Nanobody design against an ArnR1-like winged helix-turn-helix domain-containing protein from Methanomicrobia

Target sequence: MAAKNERKLEVLKFVDQEGEVTSDQLVDTFGMEVHNARMQLQRYWQAGLLYRRMINRKMKQRAYKISEKGLDRISWLEENNQTFSARMRRIVKRMGKRMIT

Starting nanobody, numbered sequentially along the chain: EVQLVESGGGLVQPGGSLRLSCAASGGTSSSDTTGWFRQAPGKEREFVAAIKWGSGSTAYADSVKGRFTISADNSKNTAYLQMNSLKPEDTAVYYCAKIYSASRVDWGQGTLVTVSS

This is the structural model for those sequences.
């Protein structure tokens, strides 16, 4: 399993929120290059996190929808983020008392 | 010795987008935390976002949540901050940081972001 930690949670949540997305919507929302957006959705589909369907055969355009495994992955990632966020809030609170440059 | 080099700052109109980059020289470890802070003129430096390299876990300040996205590319030892829906109050010098603890932070040189019509 490659160490691909680039905004996975945000992308999966976006797919879940929208119901169904194309790579162009990732480009617009996350500022990704088109190639990277396509590759991310393909990797998540290959991992079973998304379902996909062809929506335009001439343009070879696909739409992606969250799977049950994808929903489970979102829950796991959210738990890890909440733990990390709590740690960061504590660190920043201690820093913020005397953060003078 | 770790060096952090920010890039991607500039002038943008309200509602626009920018992507900041932070390249870290030397190795990164799965326990490393990279973050972004910002400082507007006359204000204290404030936290914006952070990412933990190994897990990809993220944290955001409330003021940027939903508009900014932090990410990392392990192959390039580079963290990114995608800033969407920019507002004039986002104007600041943005600093990349390697955060070890509340008392130990390695800072980059900063990159200026100006959001103005």
């Amino acid at each position: 399993m490659a160490a691909k930690n680039e905004r996975k949670l945000e992308v999966l949540k976006f797919v879940d929120q929208e119901g169904e997305v194309t790579s162009d919507q990732l480009v617009d929302t996350f500022g990704m290059e088109v190639h990277n957006a396509r590759m991310q959705l393909q990797r998540y589909w290959q991992a079973g996190l998304l379902y996909r369907r062809m929506i335009n055969r001439k343009m070879k355009q696909r739409a992606y929808k969250i799977s049950e495994k994808g929903l489970d992955r979102i829950s796991w990632l959210e738990e890890n983020n909440q733990t990390f966020s709590a740690r960061m809030r504590r660190i920043v609170k201690r820093m913020g008392k005397r953060m003078i440059t | 010795e770790v060096q952090l080099v920010e890039s991607g700052g500039g002038l943008v109109q309200p509602g626009g987008s920018l992507r900041l980059s932070c390249a870290a020289s030397g190795g990164t470890s799965s326990s490393d935390t990279t973050g972004w802070f910002r400082q507007a003129p006359g204000k204290e430096r404030e936290f914006v976002a952070a990412i933990k390299w190994g897990s990809g876990s993220t944290a955001y300040a409330d003021s940027v949540k939903g508009r900014f996205t932090i990410s990392a590319d392990n192959s390039k030892n580079t963290a990114y901050l995608q800033m969407n829906s920019l507002k004039p109050e986002d104007t600041a010098v943005y600093y990349c940081a390697k955060i070890y603890s509340a008392s130990r932070v390695d800072w980059g040189q900063g990159t200026l972001v100006t959001v103005s019509s």

All structures and outcomes here are computed predictions, not experimental measurements.

Variant 1. The likely effect of threonine 33 to tryptophan with serine 101 to phenylalanine is that binding gets weaker. In the starting design, Thr33 in CDR1 rests against the target's Phe84, and Ser101 in CDR3 grazes its Ile91. The variant has no reliable pose. Either large ring may crowd the interface, and the starting design remains the current lead.

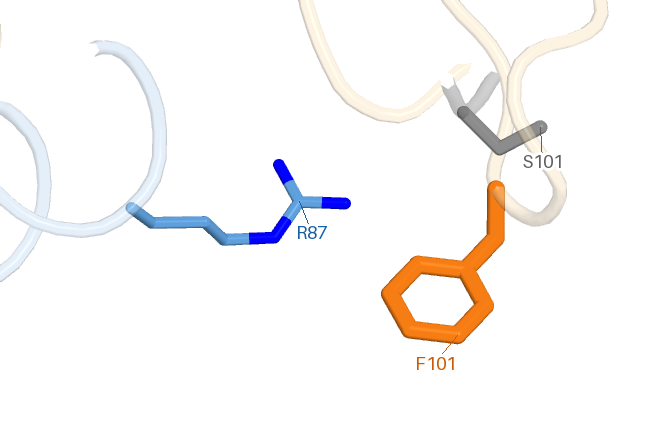
Serine 101 to phenylalanine near target Arg87, overlaid on the earlier pose, with the old side chain gray, the new one orange and target residues blue. Each close-up shows one of several predicted models, with close polar atoms joined by dashes; the text follows the consensus of the predictions, so the two can differ.

Variant 2. Here is the prediction for threonine 33 to phenylalanine with serine 55 to proline: binding is down. No convincing pose emerges. A ring may not fit where Thr33 meets the target's Phe84. Ser55 has no steady target contact to lose, but proline restricts the backbone and could distort CDR2.

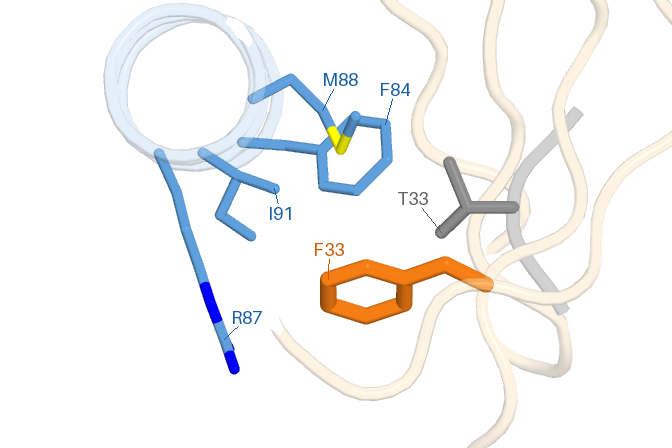
Threonine 33 to phenylalanine, with target Phe84, Arg87, Met88 and Ile91.

Variant 3. In a word, the prediction for isoleucine 51 to valine with isoleucine 99 to phenylalanine is worse. Ile51 in CDR2 only brushes the target's Phe84, and Ile99 in CDR3 its Met88 and Ile91. Such light contacts do not explain why the variant lacks a dependable pose.

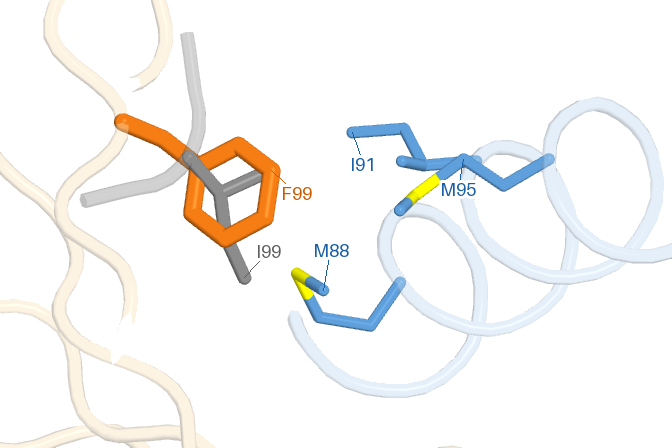
Isoleucine 99 to phenylalanine, overlaid on the earlier pose, with target Met88, Ile91 and Met95.

Variant 4. The likely effect of glycine 56 to alanine with serine 101 to aspartate is that binding stays about the same. Gly56 in CDR2 has no consistent contact, whereas Ala56 lies against the target's Glu6. Asp101 grazes the target's Ile91 just as serine does. Both positions appear to tolerate these small side chains, but neither replacement is kept.

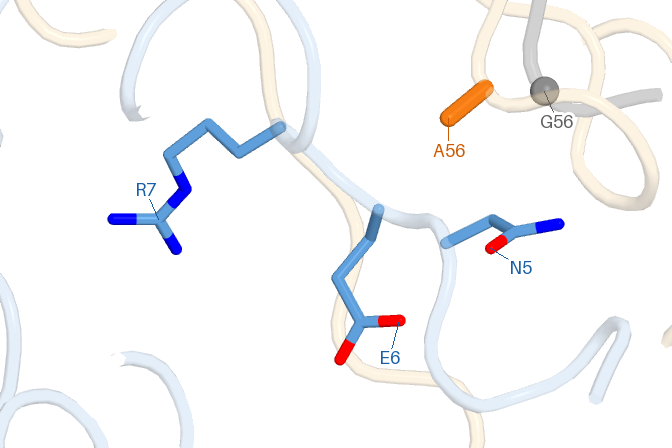
Glycine 56 to alanine, with target Asn5, Glu6 and Arg7.

Variant 5. For alanine 102 to leucine with valine 105 to proline, the call is that predicted binding is down. In the current lead's CDR3, Ala102 sits against the target's Ile91 and Arg94, and Val105 against its Met95. The variant cannot be placed with confidence. Leucine may need more room than alanine's site offers, or proline may reshape the loop.

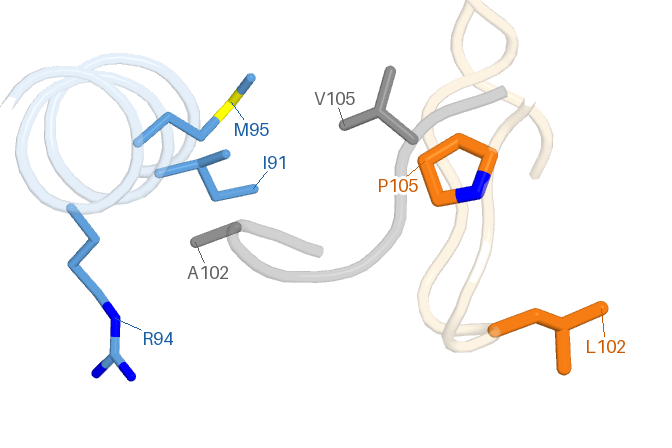
Alanine 102 to leucine and valine 105 to proline, overlaid on the earlier pose, with target Ile91, Arg94 and Met95.

Variant 6. Summed up in a word, threonine 33 to glutamine with tyrosine 100 to tryptophan is predicted to be worse. Thr33 contacts the target's Phe84, while Tyr100 in CDR3 just reaches its Arg87, and the variant has no trustworthy pose. Polar and aromatic replacements at binder position 33 have now fared alike, which suggests limited space, although each comes with a second change.

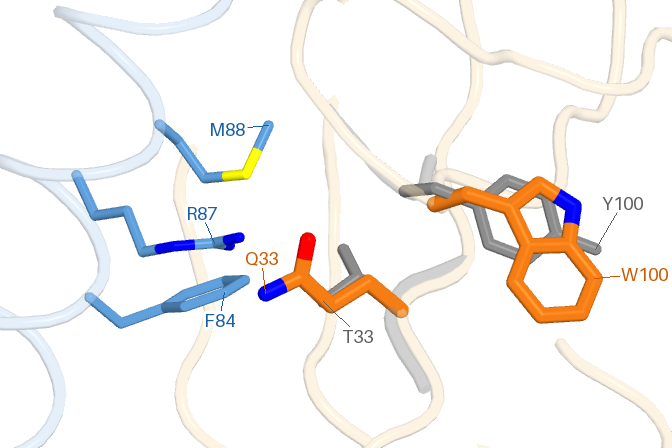
Threonine 33 to glutamine and tyrosine 100 to tryptophan, overlaid on the earlier pose, with target Phe84, Arg87 and Met88.

Variant 7. The likely effect of threonine 58 to tryptophan with alanine 59 to tyrosine is that binding gets stronger. Both sit in CDR2. Trp58 gives up threonine's side-chain hydrogen bond to the target's Asn81, keeps the backbone one, and packs against target Asn5, Glu6, Leu9 and Asn81. Tyr59 retains alanine's contacts with target Phe84, Ser85 and Met88 and extends to Arg89. The broad rings probably cover helical surface that the smaller residues leave exposed, though their shares of the gain cannot be separated.

The pose also shifts. Backbone hydrogen bonds form between binder Ser55 and target Asn5 and between binder Tyr100 and target Arg87, and binder Tyr60 hydrogen-bonds to target Glu6. Binder Asn84 loses its bond to the backbone of target Thr29, while binder Arg19 escapes the like charge of target Arg7. This variant becomes the current lead.

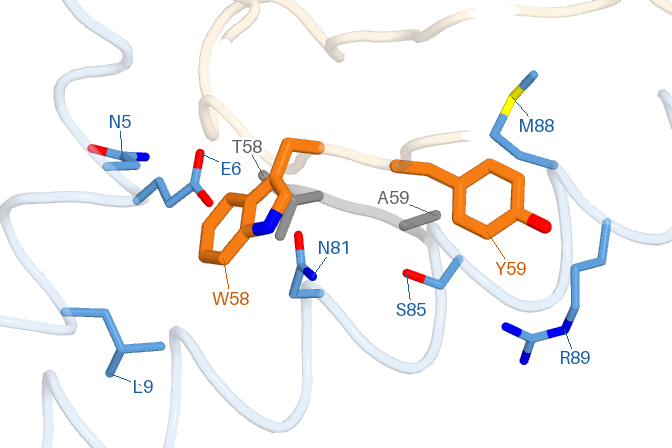
Threonine 58 to tryptophan and alanine 59 to tyrosine, with target Asn5, Glu6, Leu9, Asn81, Ser85, Met88 and Arg89.

Variant 8. Here is the prediction for threonine 33 to leucine with tryptophan 58 to serine: binding is sharply down. No reliable pose remains. Serine is too small to reproduce the indole ring's packing on target Asn5, Glu6, Leu9 and Asn81, and leucine may add crowding beside target Phe84.

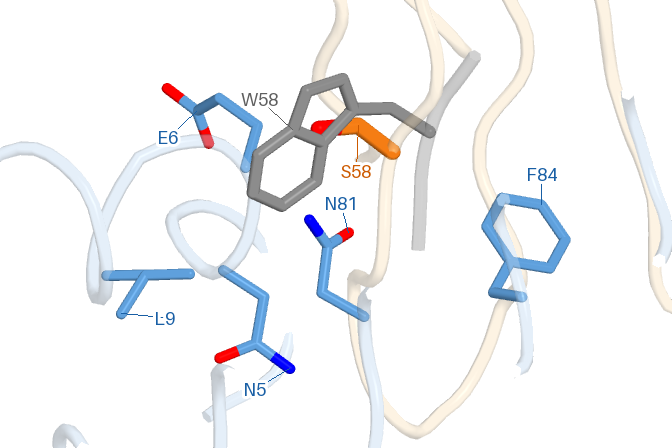
Tryptophan 58 to serine, with target Asn5, Glu6, Leu9, Asn81 and Phe84.

Variant 9. In a word, the prediction for valine 105 to threonine is neutral. Threonine has nearly valine's branched shape and still lies against the target's Met95, so shape may matter more here than a wholly nonpolar surface. Binder Arg45 picks up target Met99 and binder Ser103 picks up target Arg98, without evident benefit. The current lead keeps valine.

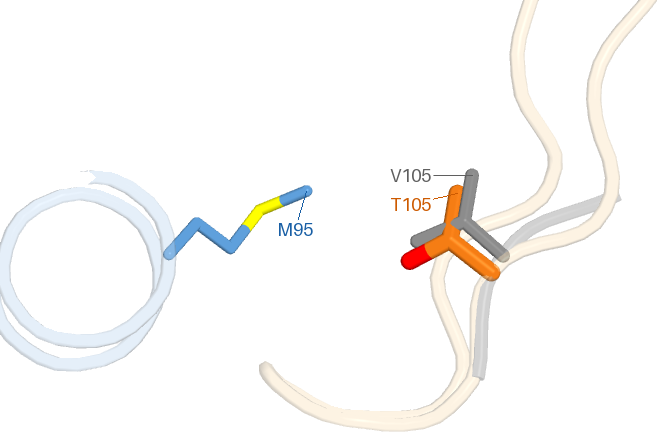
Valine 105 to threonine, with target Met95.

Variant 10. The likely effect of serine 57 to methionine is that binding gets much stronger. In the current lead's CDR2, Ser57 hydrogen-bonds to the target's Asn80 and touches its Asn81 and Phe84. Methionine gives up the bond but packs against all these residues and reaches target Trp76. A flexible, nonpolar chain seems to suit the space between the target's aromatic rings better than a short hydroxyl does. The gain belongs to this replacement alone, and it joins the current lead.

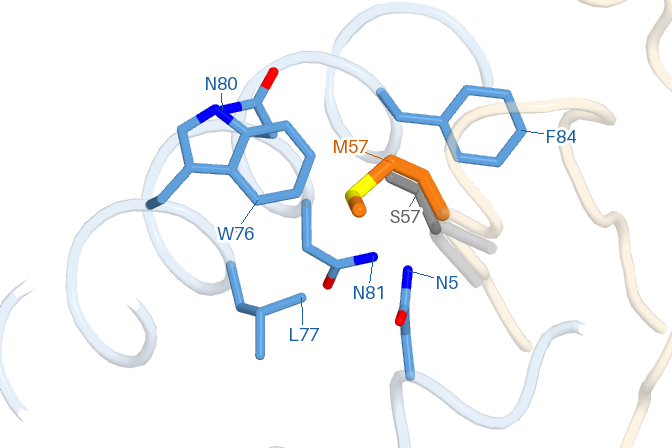
Serine 57 to methionine, with target Asn5, Trp76, Leu77, Asn80, Asn81 and Phe84.

Variant 11. For methionine 57 to tyrosine with serine 103 to tyrosine, the call is that predicted binding is far down. Tyr57 still meets target Asn80, Asn81 and Phe84 but misses Trp76, perhaps because a rigid ring cannot follow methionine's path. In CDR3, Ser103 skims target Arg98, whereas Tyr103 leans on target Arg94. Binder Ile99 also gains contact with target Met88. These additions do not rescue the pair, and either tyrosine could be responsible.

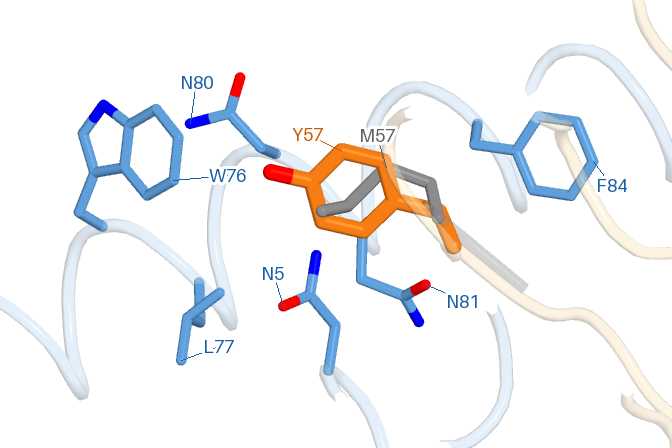
Methionine 57 to tyrosine, with target Asn5, Trp76, Leu77, Asn80, Asn81 and Phe84.

Variant 12. Summed up briefly, tryptophan 58 to threonine with serine 103 to arginine is predicted to be much worse. The pose shifts, and Thr58 only brushes target Phe84 and Ser85 in place of tryptophan's broad contact. Binder Ser55 loses its backbone hydrogen bond to target Asn5, and binder Met57 comes away from target Trp76 and Asn80, suggesting that Trp58 helps seat its neighbors. Arg103 also brings positive charge close to the target's Arg94, a likely further cost.

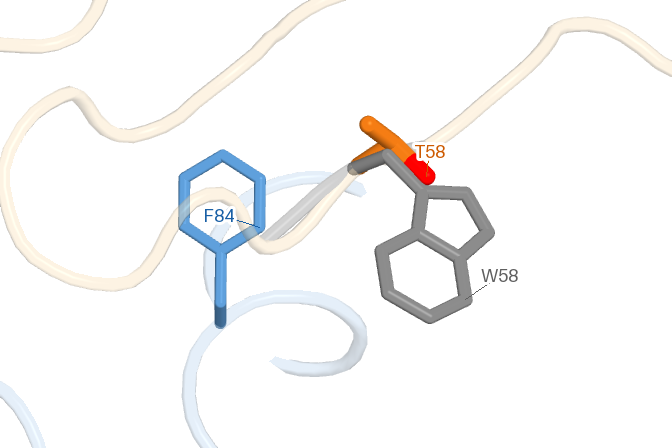
Tryptophan 58 to threonine near target Phe84, with the old binder overlaid on the new pose.

Variant 13. The likely effect of tryptophan 58 to leucine is that binding gets much weaker. This replacement alone leaves no confident placement. Hydrophobic character is apparently not enough: leucine lacks the wide, flat ring that spans from the target's Asn5, Glu6 and Leu9 across to its Asn81.

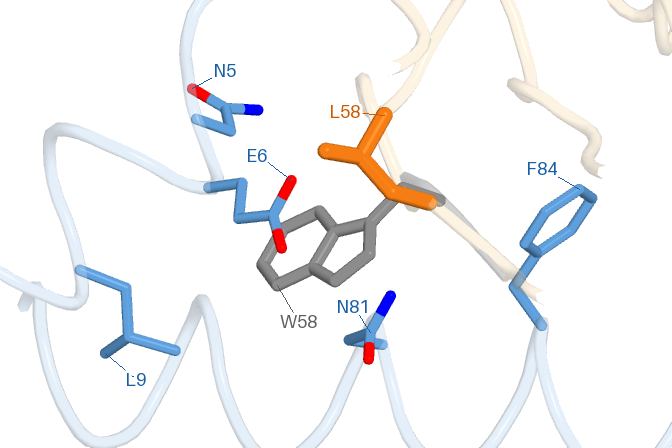
Tryptophan 58 to leucine, overlaid on the earlier pose, with target Asn5, Glu6, Leu9, Asn81 and Phe84.

Variant 14. Here is the prediction for tryptophan 58 to glycine: binding is steeply down. Again no dependable pose appears. Glycine could in principle make the backbone hydrogen bond to target Asn81, but it has no side chain to pack and loosens the loop. Together with leucine, this points to the ring as an anchor.

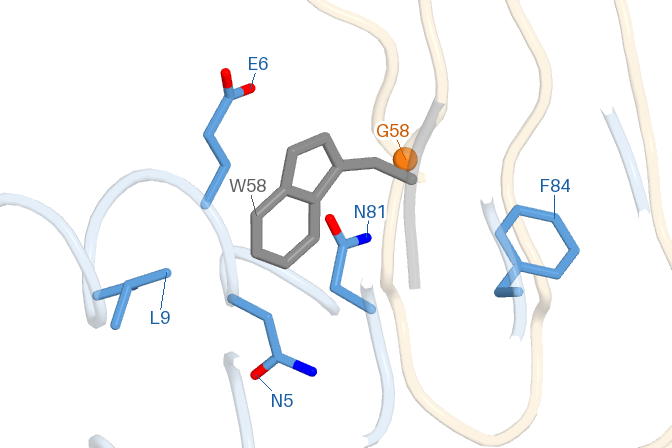
Tryptophan 58 to glycine, overlaid on the earlier pose, with target Asn5, Glu6, Leu9, Asn81 and Phe84.

Variant 15. In brief, the prediction for alanine 50 to threonine with alanine 102 to leucine is far worse. Ala50 in CDR2 fits against target Phe84 and Met88, and Ala102 against target Ile91 and Arg94. With both enlarged, the pose becomes uncertain. These methyl groups may already fill the available space, though neither replacement is tested alone.

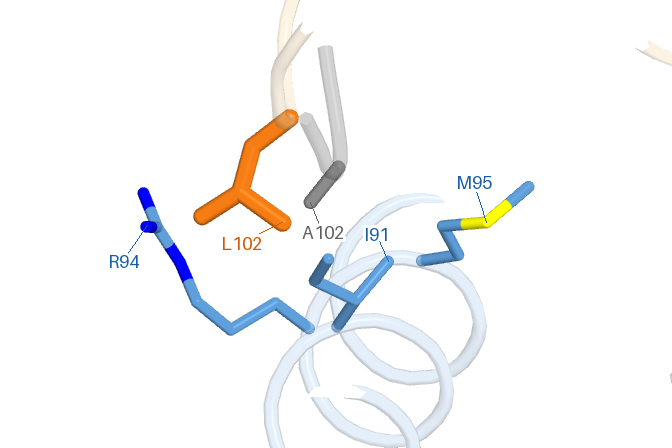
Alanine 102 to leucine, overlaid on the earlier pose, with target Ile91, Arg94 and Met95.

Variant 16. The likely effect of tryptophan 58 to leucine with serine 103 to glutamate is that binding gets much weaker. The variant has no convincing pose. An acid might suit the target's Arg94 and Arg98 near binder Ser103, but Leu58 already causes a large predicted loss by itself, so glutamate's own effect stays unknown.

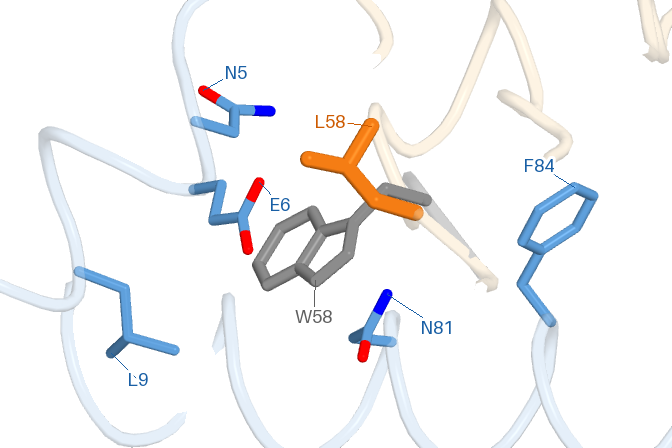
Tryptophan 58 to leucine, overlaid on the earlier pose, with target Asn5, Glu6, Leu9, Asn81 and Phe84.

Variant 17. For isoleucine 51 to tyrosine with serine 55 to lysine, the call is that predicted binding is up. Lys55 keeps serine's backbone hydrogen bond to target Asn5, adds packing against target Trp76 and Asn80, and hydrogen-bonds to Asn80. Lysine's long carbon chain and polar tip plausibly suit this mixed aromatic and polar patch. Tyr51 grazes target Phe84 as isoleucine does, and now also target Ala2. The contacts point toward lysine, but no variant isolates it. Both replacements enter the current lead.

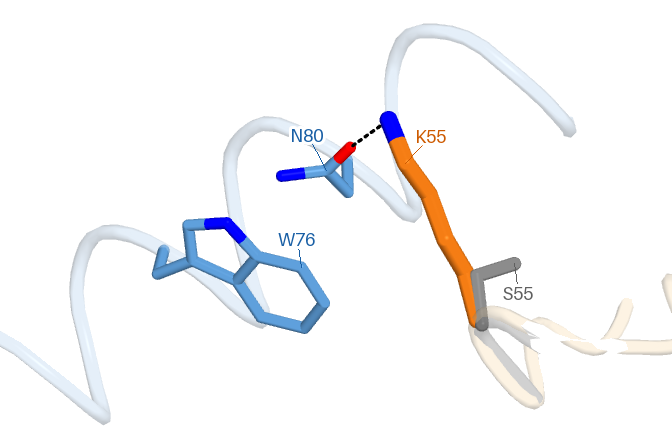
Serine 55 to lysine, with target Trp76 and Asn80.

Variant 18. In short, tyrosine 59 to leucine with serine 101 to histidine is predicted to be much worse. No reliable pose survives. Leucine may be unable to match Tyr59's reach across target Phe84, Ser85, Met88 and Arg89. Ser101 has only a glancing contact with target Ile91, but a ring there could also interfere.

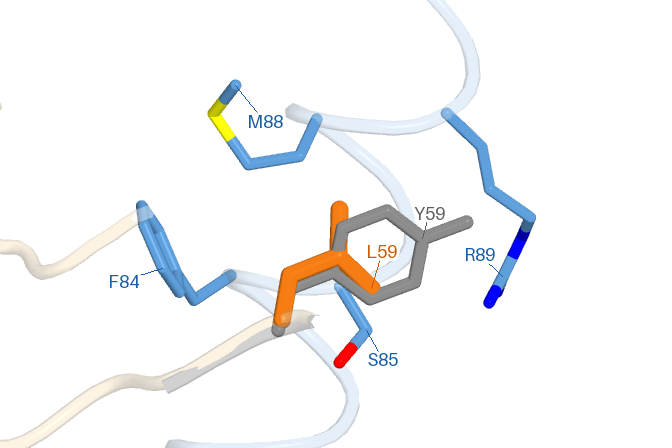
Tyrosine 59 to leucine, overlaid on the earlier pose, with target Phe84, Ser85, Met88 and Arg89.

Variant 19. The likely effect of methionine 57 to arginine with tyrosine 59 to arginine is that binding gets much weaker. The variant cannot be placed reliably. Met57 and Tyr59 both cover the target's Phe84, and burying charges against that nonpolar surface is probably costly. Arg59 could also be repelled by the target's Arg89. The current lead stands.

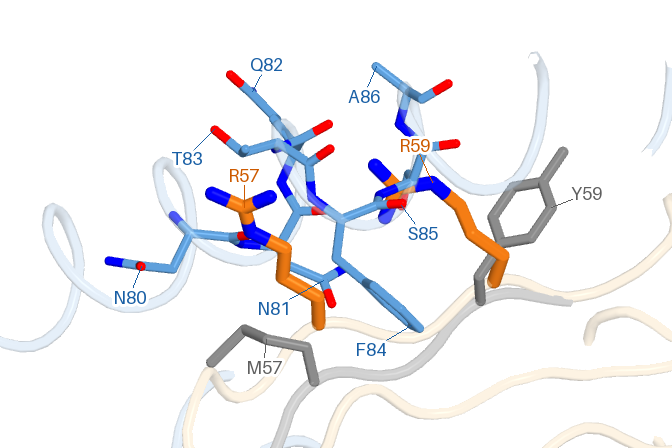
Methionine 57 to arginine and tyrosine 59 to arginine, overlaid on the earlier pose, with target Asn80, Asn81, Gln82, Thr83, Phe84, Ser85 and Ala86.

The best design overall is variant 17, which has a confidently modelled interface and is predicted to bind far better than the starting nanobody. It carries Tyr51, Lys55, Met57, Trp58 and Tyr59, all in CDR2.

Final sequence: EVQLVESGGGLVQPGGSLRLSCAASGGTSSSDTTGWFRQAPGKEREFVAAYKWGKGMWYYADSVKGRFTISADNSKNTAYLQMNSLKPEDTAVYYCAKIYSASRVDWGQGTLVTVSS

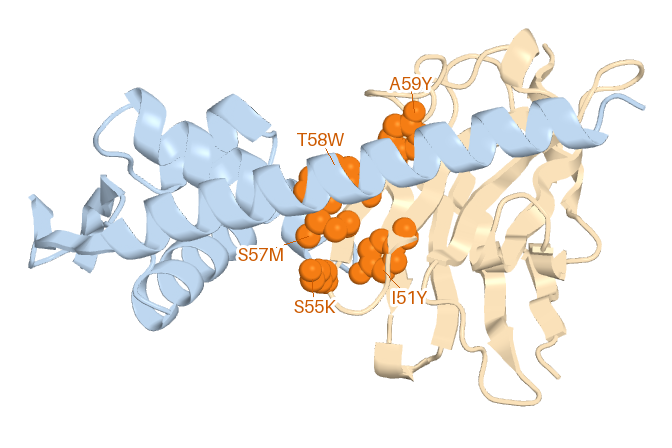
The whole final complex, with the target pale blue, the binder pale orange and the side chains that differ from the start as orange spheres.

The predictions favor a binder whose CDR2 covers the helical surface around the target's Phe84 and extends toward its Asn5 and Trp76. The clearest preferences are tryptophan's broad ring at binder position 58, against target Asn5, Glu6, Leu9 and Asn81, and flexible, nonpolar methionine at 57, reaching target Trp76. With support only from paired replacements, they also favor aromatic Tyr59 over target Met88 and Arg89, and long, polar-tipped Lys55 beside target Asn80, accompanied by Tyr51.

The rest of the modelled interface favors what is already there: compact binder residues at 33, 50 and 102, valine or similarly shaped threonine at 105, and the framework's Phe37, Phe47 and Trp107 against target Val92 and Met95. The predictions argue most firmly against shrinking Trp58. More tentatively, they discourage enlarging those compact residues, replacing Met57 or Tyr59, putting proline at binder position 55 or 105, and adding positive charge near the target's Arg89 or Arg94.